The target was a bacterial Trm112 family protein: MPTVAPDLVEILICPETKQPVRLMNAAELSRLNERIRGGALRNRGGGEVKQELAEALVREDGRVAYPVDDGIPVMLVEESIELG

The starting nanobody, numbered sequentially along its chain, was: EVQLVESGGRLVRTGGSLRLSCAASGYTFDDAVMGWFRQAPGKEREVVAAIRVYDGRTWYADSVKGRFTISRDNAKNTVYLQMNSLKPEDTAVYYCARLGGYRDDSGYNGKFAYWGQGTQVTVSS

Folding the sequences together gives this model.
Amino acid sequence: MPTVAPDLVEILICPETKQPVRLMNAAELSRLNERIRGGALRNRGGGEVKQELAEALVREDGRVAYPVDDGIPVMLVEESIELG
Amino acid sequence: EVQLVESGGRLVRTGGSLRLSCAASGYTFDDAVMGWFRQAPGKEREVVAAIRVYDGRTWYADSVKGRFTISRDNAKNTVYLQMNSLKPEDTAVYYCARLGGYRDDSGYNGKFAYWGQGTQVTVSS
Repeated sequence: MPTVAPDLVEILICPETKQPVRLMNAAELSRLNERIRGGALRNRGGGEVKQELAEALVREDGRVAYPVDDGIPVMLVEESIELG
Repeated sequence: EVQLVESGGRLVRTGGSLRLSCAASGYTFDDAVMGWFRQAPGKEREVVAAIRVYDGRTWYADSVKGRFTISRDNAKNTVYLQMNSLKPEDTAVYYCARLGGYRDDSGYNGKFAYWGQGTQVTVSS
């Protein structure tokens, strides 16, 4: 499976707030995937998040995550997930 | 309606050069990252180059570093990929898109978009 290049992540920004993003670490990703496994998690566009994520990006403020799909960042607000 | 049209792909010999163009209409460049992707037969699509449009910072996949250059022309709403020292392994259909795609532009939703049919680059020995 392709994984996102870390130096590509360095140029990415949140389309909503223009904050930088970074790769979620393993602990953050595990907690997010626990929520996904628990069912009923919805992204900000209202869609159900059904599949655990192999990678995700977290916004600098820690409030929003963006999925990475087969090494391709999904930088769409409606696909993003509120982290709290 | 958002449209991205790739052009410039053709048959070239190993060591040759091409410039691909991606003309955009129906959207305003924002703080997004624009990218070039490629897909060879039987392979997964890969990001080969990206540019952050507001400041011009670039990124390149290792397989193309030093050979490919991504750029943009704000006046023409166009992104370019200059490809030098082409190799047979660069043979692929090349697409441009906003990294992560677009919602459908029926006014409310974007989609993960590889607009058009892409442009074929074929590098012969």

All structures and binding effects described here were computed, not measured.

Round 1 put isoleucine in place of Asp31 and Gly101, and glycine in place of Arg57 and Trp59. Asp31 had paired with target Lys18. In CDR2, Arg57 had paired with target Glu10 and touched Ile11, while Trp59 covered target Ala5, Asp7 and Leu8, hydrogen-bonding to Asp7. For these mutations, predicted binding was lower. No reliable pose emerged, though the glycines probably removed useful packing.

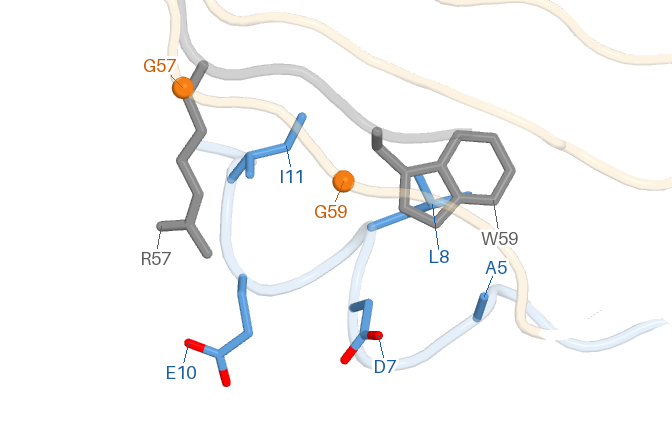
Glycine in place of Trp59 and Arg57 near target Asp7, Leu8, Glu10 and Ile11, with old side chains gray, new ones orange and target residues blue. Only one of the repeated predictions is pictured each time, with dashes for its possible hydrogen bonds; some don't hold up in repeat predictions, and the text doesn't count them.

Round 2 tried glutamate in place of Asp31, isoleucine in place of Trp59 and leucine in place of Gly101, which had grazed target Leu76. With these made, the nanobody was expected to bind worse. Its placement was again uncertain. Isoleucine lacks tryptophan's broad ring and hydrogen-bond donor, one possible cause among several.

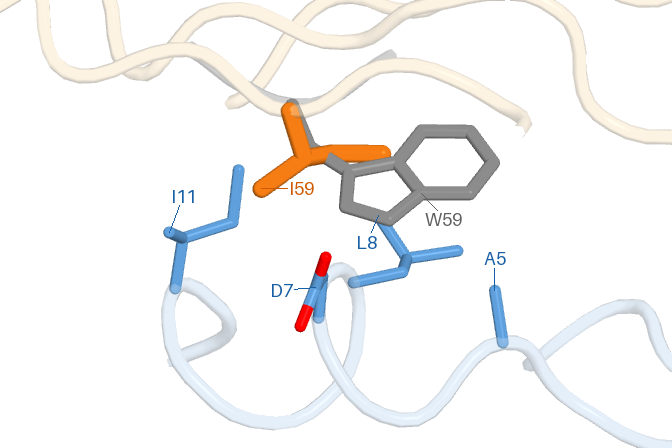
Isoleucine in place of Trp59, near target Ala5, Asp7, Leu8 and Ile11.

Round 3 put asparagine in place of Arg57, the partner of target Glu10. Given this mutation, the variant was expected to equal the parent sequence, meaning the best so far, which remained the start. Asn57 only brushed target Ile11, and Asp31 also lost its salt bridge, but new packing between binder Tyr114 and target Leu76 may have compensated.

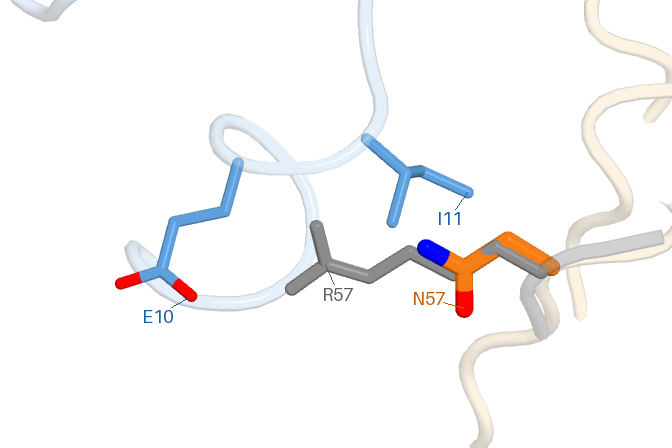
Asparagine in place of Arg57, near target Glu10 and Ile11.

Round 4 changed CDR3, with asparagine in place of Leu99, aspartate in place of Asn109 and tyrosine in place of Phe112. Only Leu99 had held a steady contact, with target Leu8. According to the prediction, this variant bound better, and it became the parent sequence. In a shifted pose, Asn99 met target Met75 and Tyr114 met target Leu76, while Asp31 lost its salt bridge. The new packing may have helped, but no mutation was isolated.

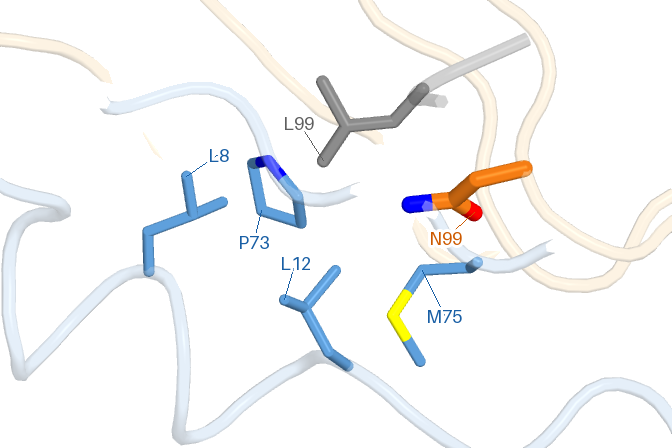
Asparagine in place of Leu99, near target Leu8, Leu12, Pro73 and Met75.

Round 5 put tyrosine in place of Arg57, glycine in place of Tyr102 and aspartate in place of Gly110. Arg57 had still paired with target Glu10, Tyr102 had no regular partner, and Gly110 had skimmed target Leu76 and Glu78. Computed binding for this set was lower. The pose moved, and Tyr57 lay against target Ile11 without a salt bridge. Round 3 had tolerated losing that bridge, so the ring or the CDR3 mutations may have mattered more.

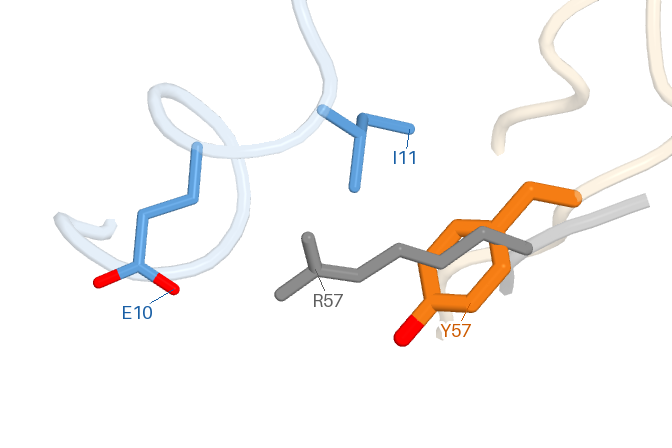
Tyrosine in place of Arg57, near target Glu10 and Ile11.

Round 6 tried lysine in place of Arg52, methionine in place of Tyr102 and asparagine in place of Ser106. Arg52, in CDR2, had hydrogen-bonded to the backbone of target Ile11; the others touched little or nothing. So changed, the nanobody was predicted to bind far worse. No dependable pose resulted, leaving only the conjecture that lysine could not reproduce arginine's bonding geometry.

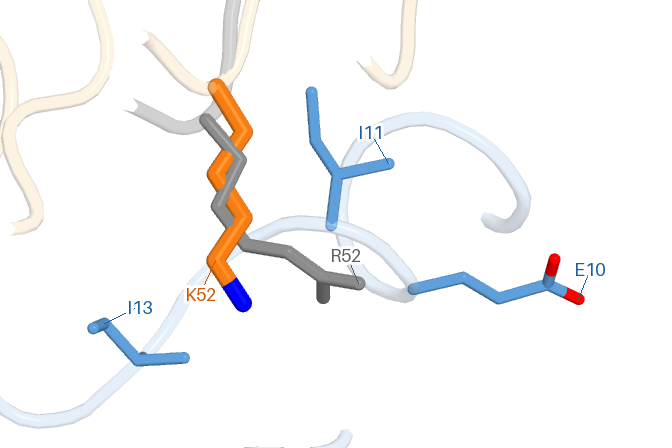
Lysine in place of Arg52, near target Glu10, Ile11 and Ile13.

Round 7 put tyrosine in place of Arg103 and Ser106, phenylalanine in place of Gly107 and arginine in place of Tyr114. Only Tyr114 had made a firm contact, with target Leu76. Given these mutations, the variant was expected to roughly match the parent sequence, which was retained. As the pose shifted, Tyr103 settled against target Glu78, perhaps offsetting the contact lost at binder position 114.

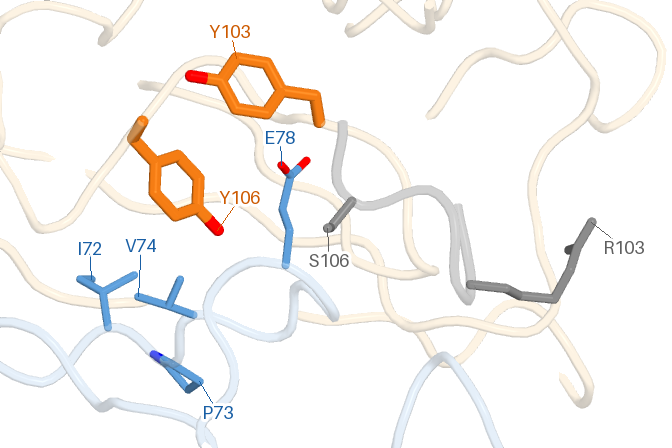
Tyrosine in place of Arg103 and Ser106, with target Ile72, Pro73, Val74 and Glu78 and the old binder overlaid on the new pose.

Round 8 put proline in place of Asn99, which had rested on target Met75. The prediction had this variant binding better, and it became the parent sequence. With the pose adjusted, Pro99 packed against target Pro73 and Met75. Backbone hydrogen bonds joined Pro99 to target Met75 and binder Gly100 to target Pro73. Proline's rigid, nonpolar ring probably shaped CDR3 for this pairing.

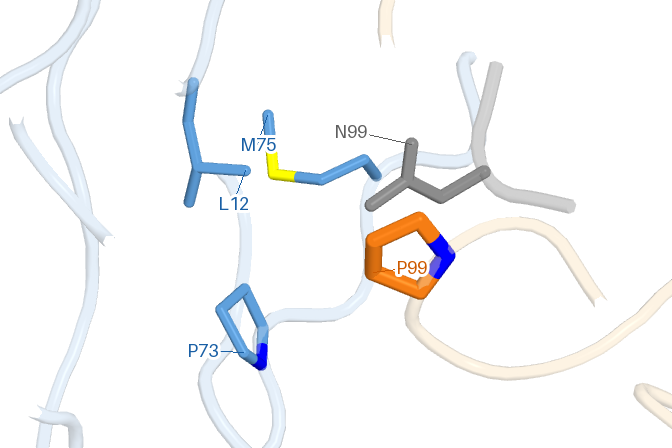
Proline in place of Asn99, near target Leu12, Pro73 and Met75, with the old binder overlaid.

Round 9 tried leucine in place of Arg98, a CDR3 residue lying against target Leu76. For this mutation, predicted binding was much lower. Leu98 made no lasting contact, suggesting that arginine's reach, or its support of the loop, mattered.

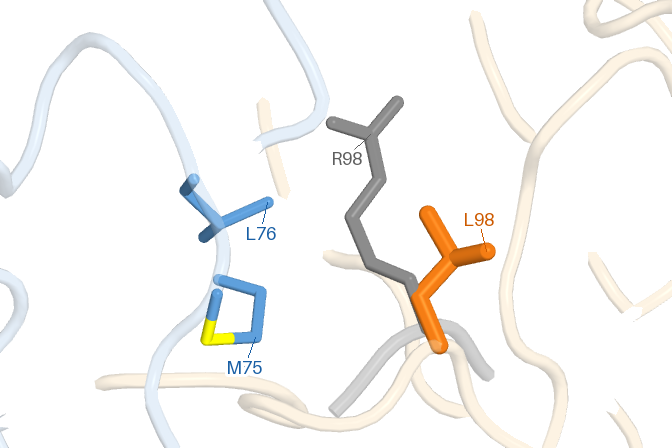
Leucine in place of Arg98, near target Met75 and Leu76.

Round 10 put tyrosine in place of Arg98, arginine in place of Gly101, threonine in place of Arg103 and phenylalanine in place of Lys111. Arg98 had contacted target Leu76, Arg103 had touched target Glu78 and paired with Glu79, and the others made glancing contacts. With these made, the nanobody was expected to bind far worse. The pose shifted, only Phe111 of the four even brushed the target, and Pro99 lost its backbone bond, suggesting that CDR3 had been unseated.

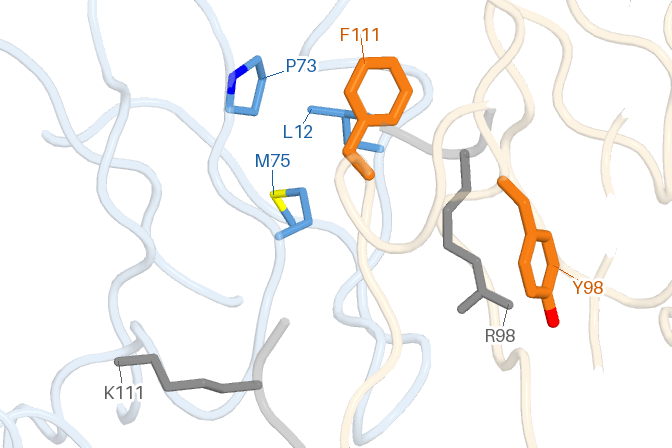
Phenylalanine in place of Lys111 and tyrosine in place of Arg98, with target Leu12, Pro73 and Met75 and the old binder overlaid.

Round 11 put phenylalanine in place of Arg52, valine in place of Arg57 and tyrosine in place of Arg103. These arginines had bonded to the target's Ile11 backbone, Glu10 and Glu79, respectively. Given these mutations, the variant was expected to fall short of the parent sequence. It docked differently, with Phe52 among target Leu8, Leu12, Ile72, Pro73 and Met75. That hydrophobic packing apparently did not repay the lost polar bonds.

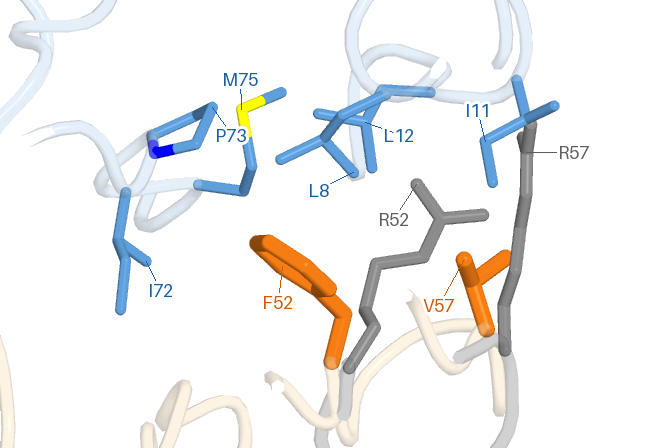
Phenylalanine in place of Arg52 and valine in place of Arg57, near target Leu8, Ile11, Leu12 and Met75, with the old binder overlaid.

Round 12 tried phenylalanine in place of Arg57, which had engaged target Glu10 and Ile11. According to the prediction, this variant bound far worse. Phe57 formed no salt bridge and scarcely reached Ile11. Asparagine had lost as much without penalty in an earlier parent sequence, so contacts alone did not explain the drop.

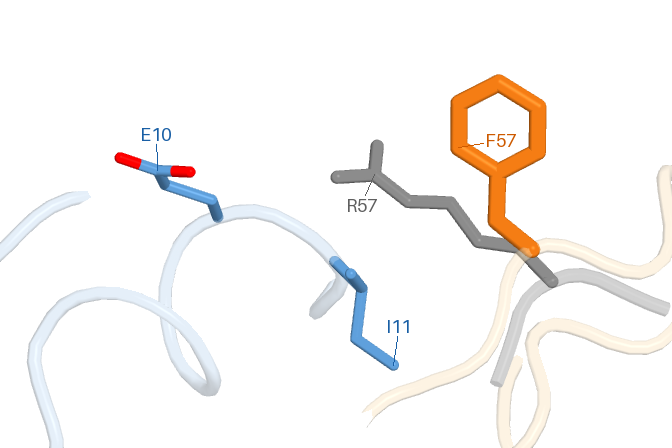
Phenylalanine in place of Arg57, near target Glu10 and Ile11.

Round 13 put asparagine in place of Arg52, aspartate in place of Gly100 and histidine in place of Gly110. Arg52 had held target Ile11 and Ile13, Gly100 had bonded to target Pro73, and Gly110 had grazed target Glu79. Modelled binding for this combination was much lower. Asn52 kept the hydrogen bond but not the packing, and Asp100 touched target Met75. Both CDR3 backbone bonds and Arg57's salt bridge disappeared, possibly because a charged side chain fitted poorly against this nonpolar surface.

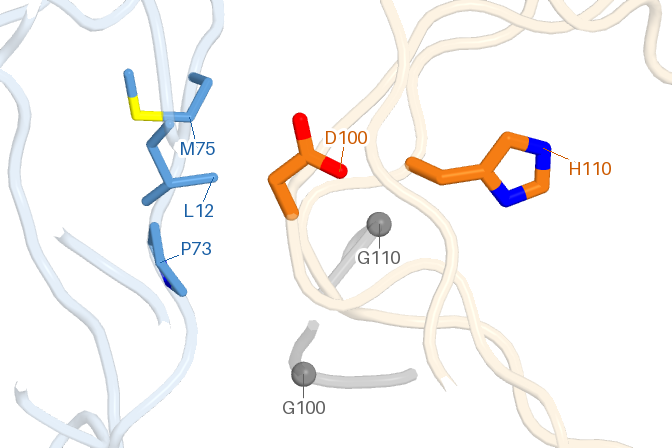
Aspartate in place of Gly100 and histidine in place of Gly110, with target Leu12, Pro73 and Met75 and the old binder overlaid.

Round 14 put serine in place of Asp30, methionine in place of Thr58, phenylalanine in place of Pro99 and aspartate in place of Ser106. Only Pro99 had steady partners, target Pro73 and Met75. With these made, the nanobody was predicted to bind better, and it became the parent sequence. Phe99 kept proline's contacts and backbone bond while also reaching target Leu8 and Leu12. The other new residues touched little or nothing, so fuller hydrophobic packing was a plausible reason, though not tested alone.

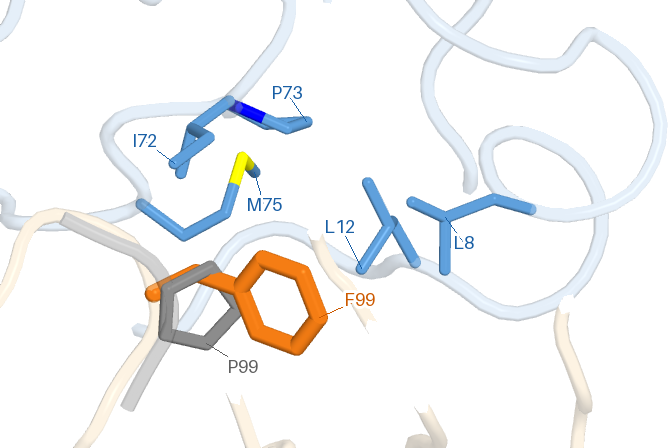
Phenylalanine in place of Pro99, near target Leu8, Leu12, Ile72, Pro73 and Met75.

Round 15 tried tryptophan in place of Arg98, which by then only skimmed target Leu76. Given this mutation, the variant was expected to fall far short of the parent sequence. Trp98 met target Pro15 and the pose moved. Despite gains elsewhere, binder Arg52 and Tyr54 left target Ile13, and Phe99 left target Leu8. Arg98 therefore seemed to matter mainly for positioning the nanobody.

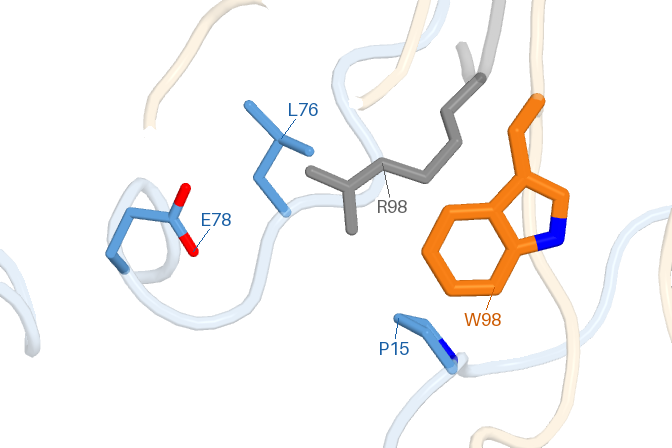
Tryptophan in place of Arg98, with target Pro15, Leu76 and Glu78.

Round 16 put aspartate in place of Tyr54, tryptophan in place of Phe99 and glycine in place of Arg103. These had engaged the target's Ile13, hydrophobic patch and Glu79, respectively. The prediction had this variant binding worse. In a shifted pose, Trp99 still covered the patch and hydrogen-bonded to target Pro73, but the backbone pairing at binder positions 99 and 100 was gone. So were the Ile13 contact at position 54 and the Glu79 salt bridge, and any of these losses could have contributed.

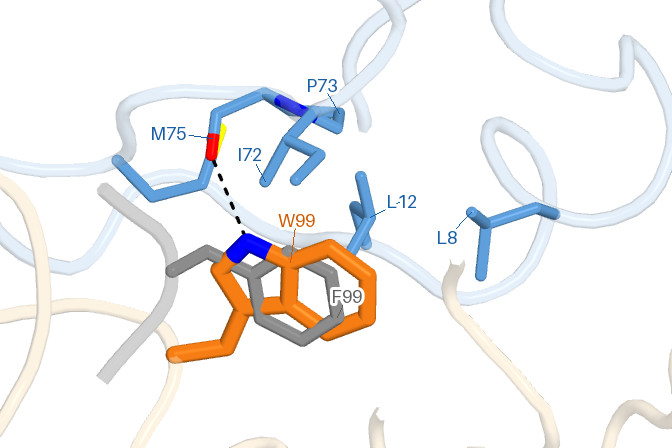
Tryptophan in place of Phe99, near target Leu8, Leu12, Ile72, Pro73 and Met75.

The best design came from round 14 and carried Ser30, Met58, Phe99, Asp106, Asp109 and Tyr112. It was predicted to bind far better than the start, with moderate confidence in its interface: EVQLVESGGRLVRTGGSLRLSCAASGYTFSDAVMGWFRQAPGKEREVVAAIRVYDGRMWYADSVKGRFTISRDNAKNTVYLQMNSLKPEDTAVYYCARFGGYRDDDGYDGKYAYWGQGTQVTVSS

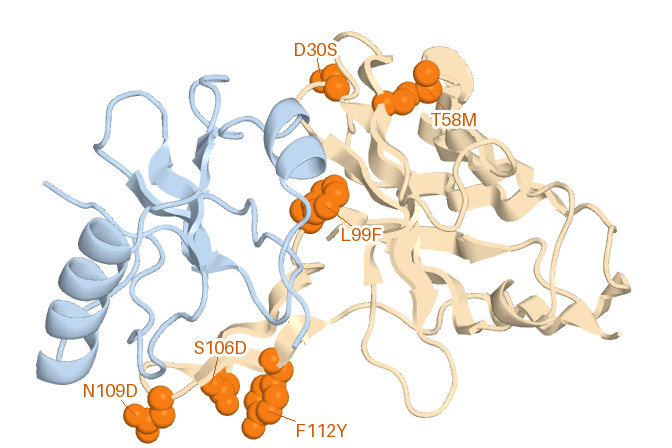
The final complex, with the target pale blue, the binder pale orange and side chains differing from the start as orange spheres.

Overall, the predictions favored a nonpolar ring at binder position 99, phenylalanine in the best design, against target Leu8, Leu12, Pro73 and Met75. Beside it they favored Gly100 for backbone pairing and Arg98, apparently for positioning. In CDR2 they favored Arg52 on the target's Ile11 backbone, aromatic Tyr54 on target Ile13, Arg57 opposite target Glu10 and Trp59 across the target helix. Framework Phe37, Arg45 and Val47 added packing, while binder Arg103 and Asp109 paired with target Glu79 and Lys50. The clearest things to avoid were replacing Arg98 and putting phenylalanine at position 57. Variants that replaced Arg52, Tyr54, Trp59 or Gly100 were also disfavored, though those mutations were only tried alongside others.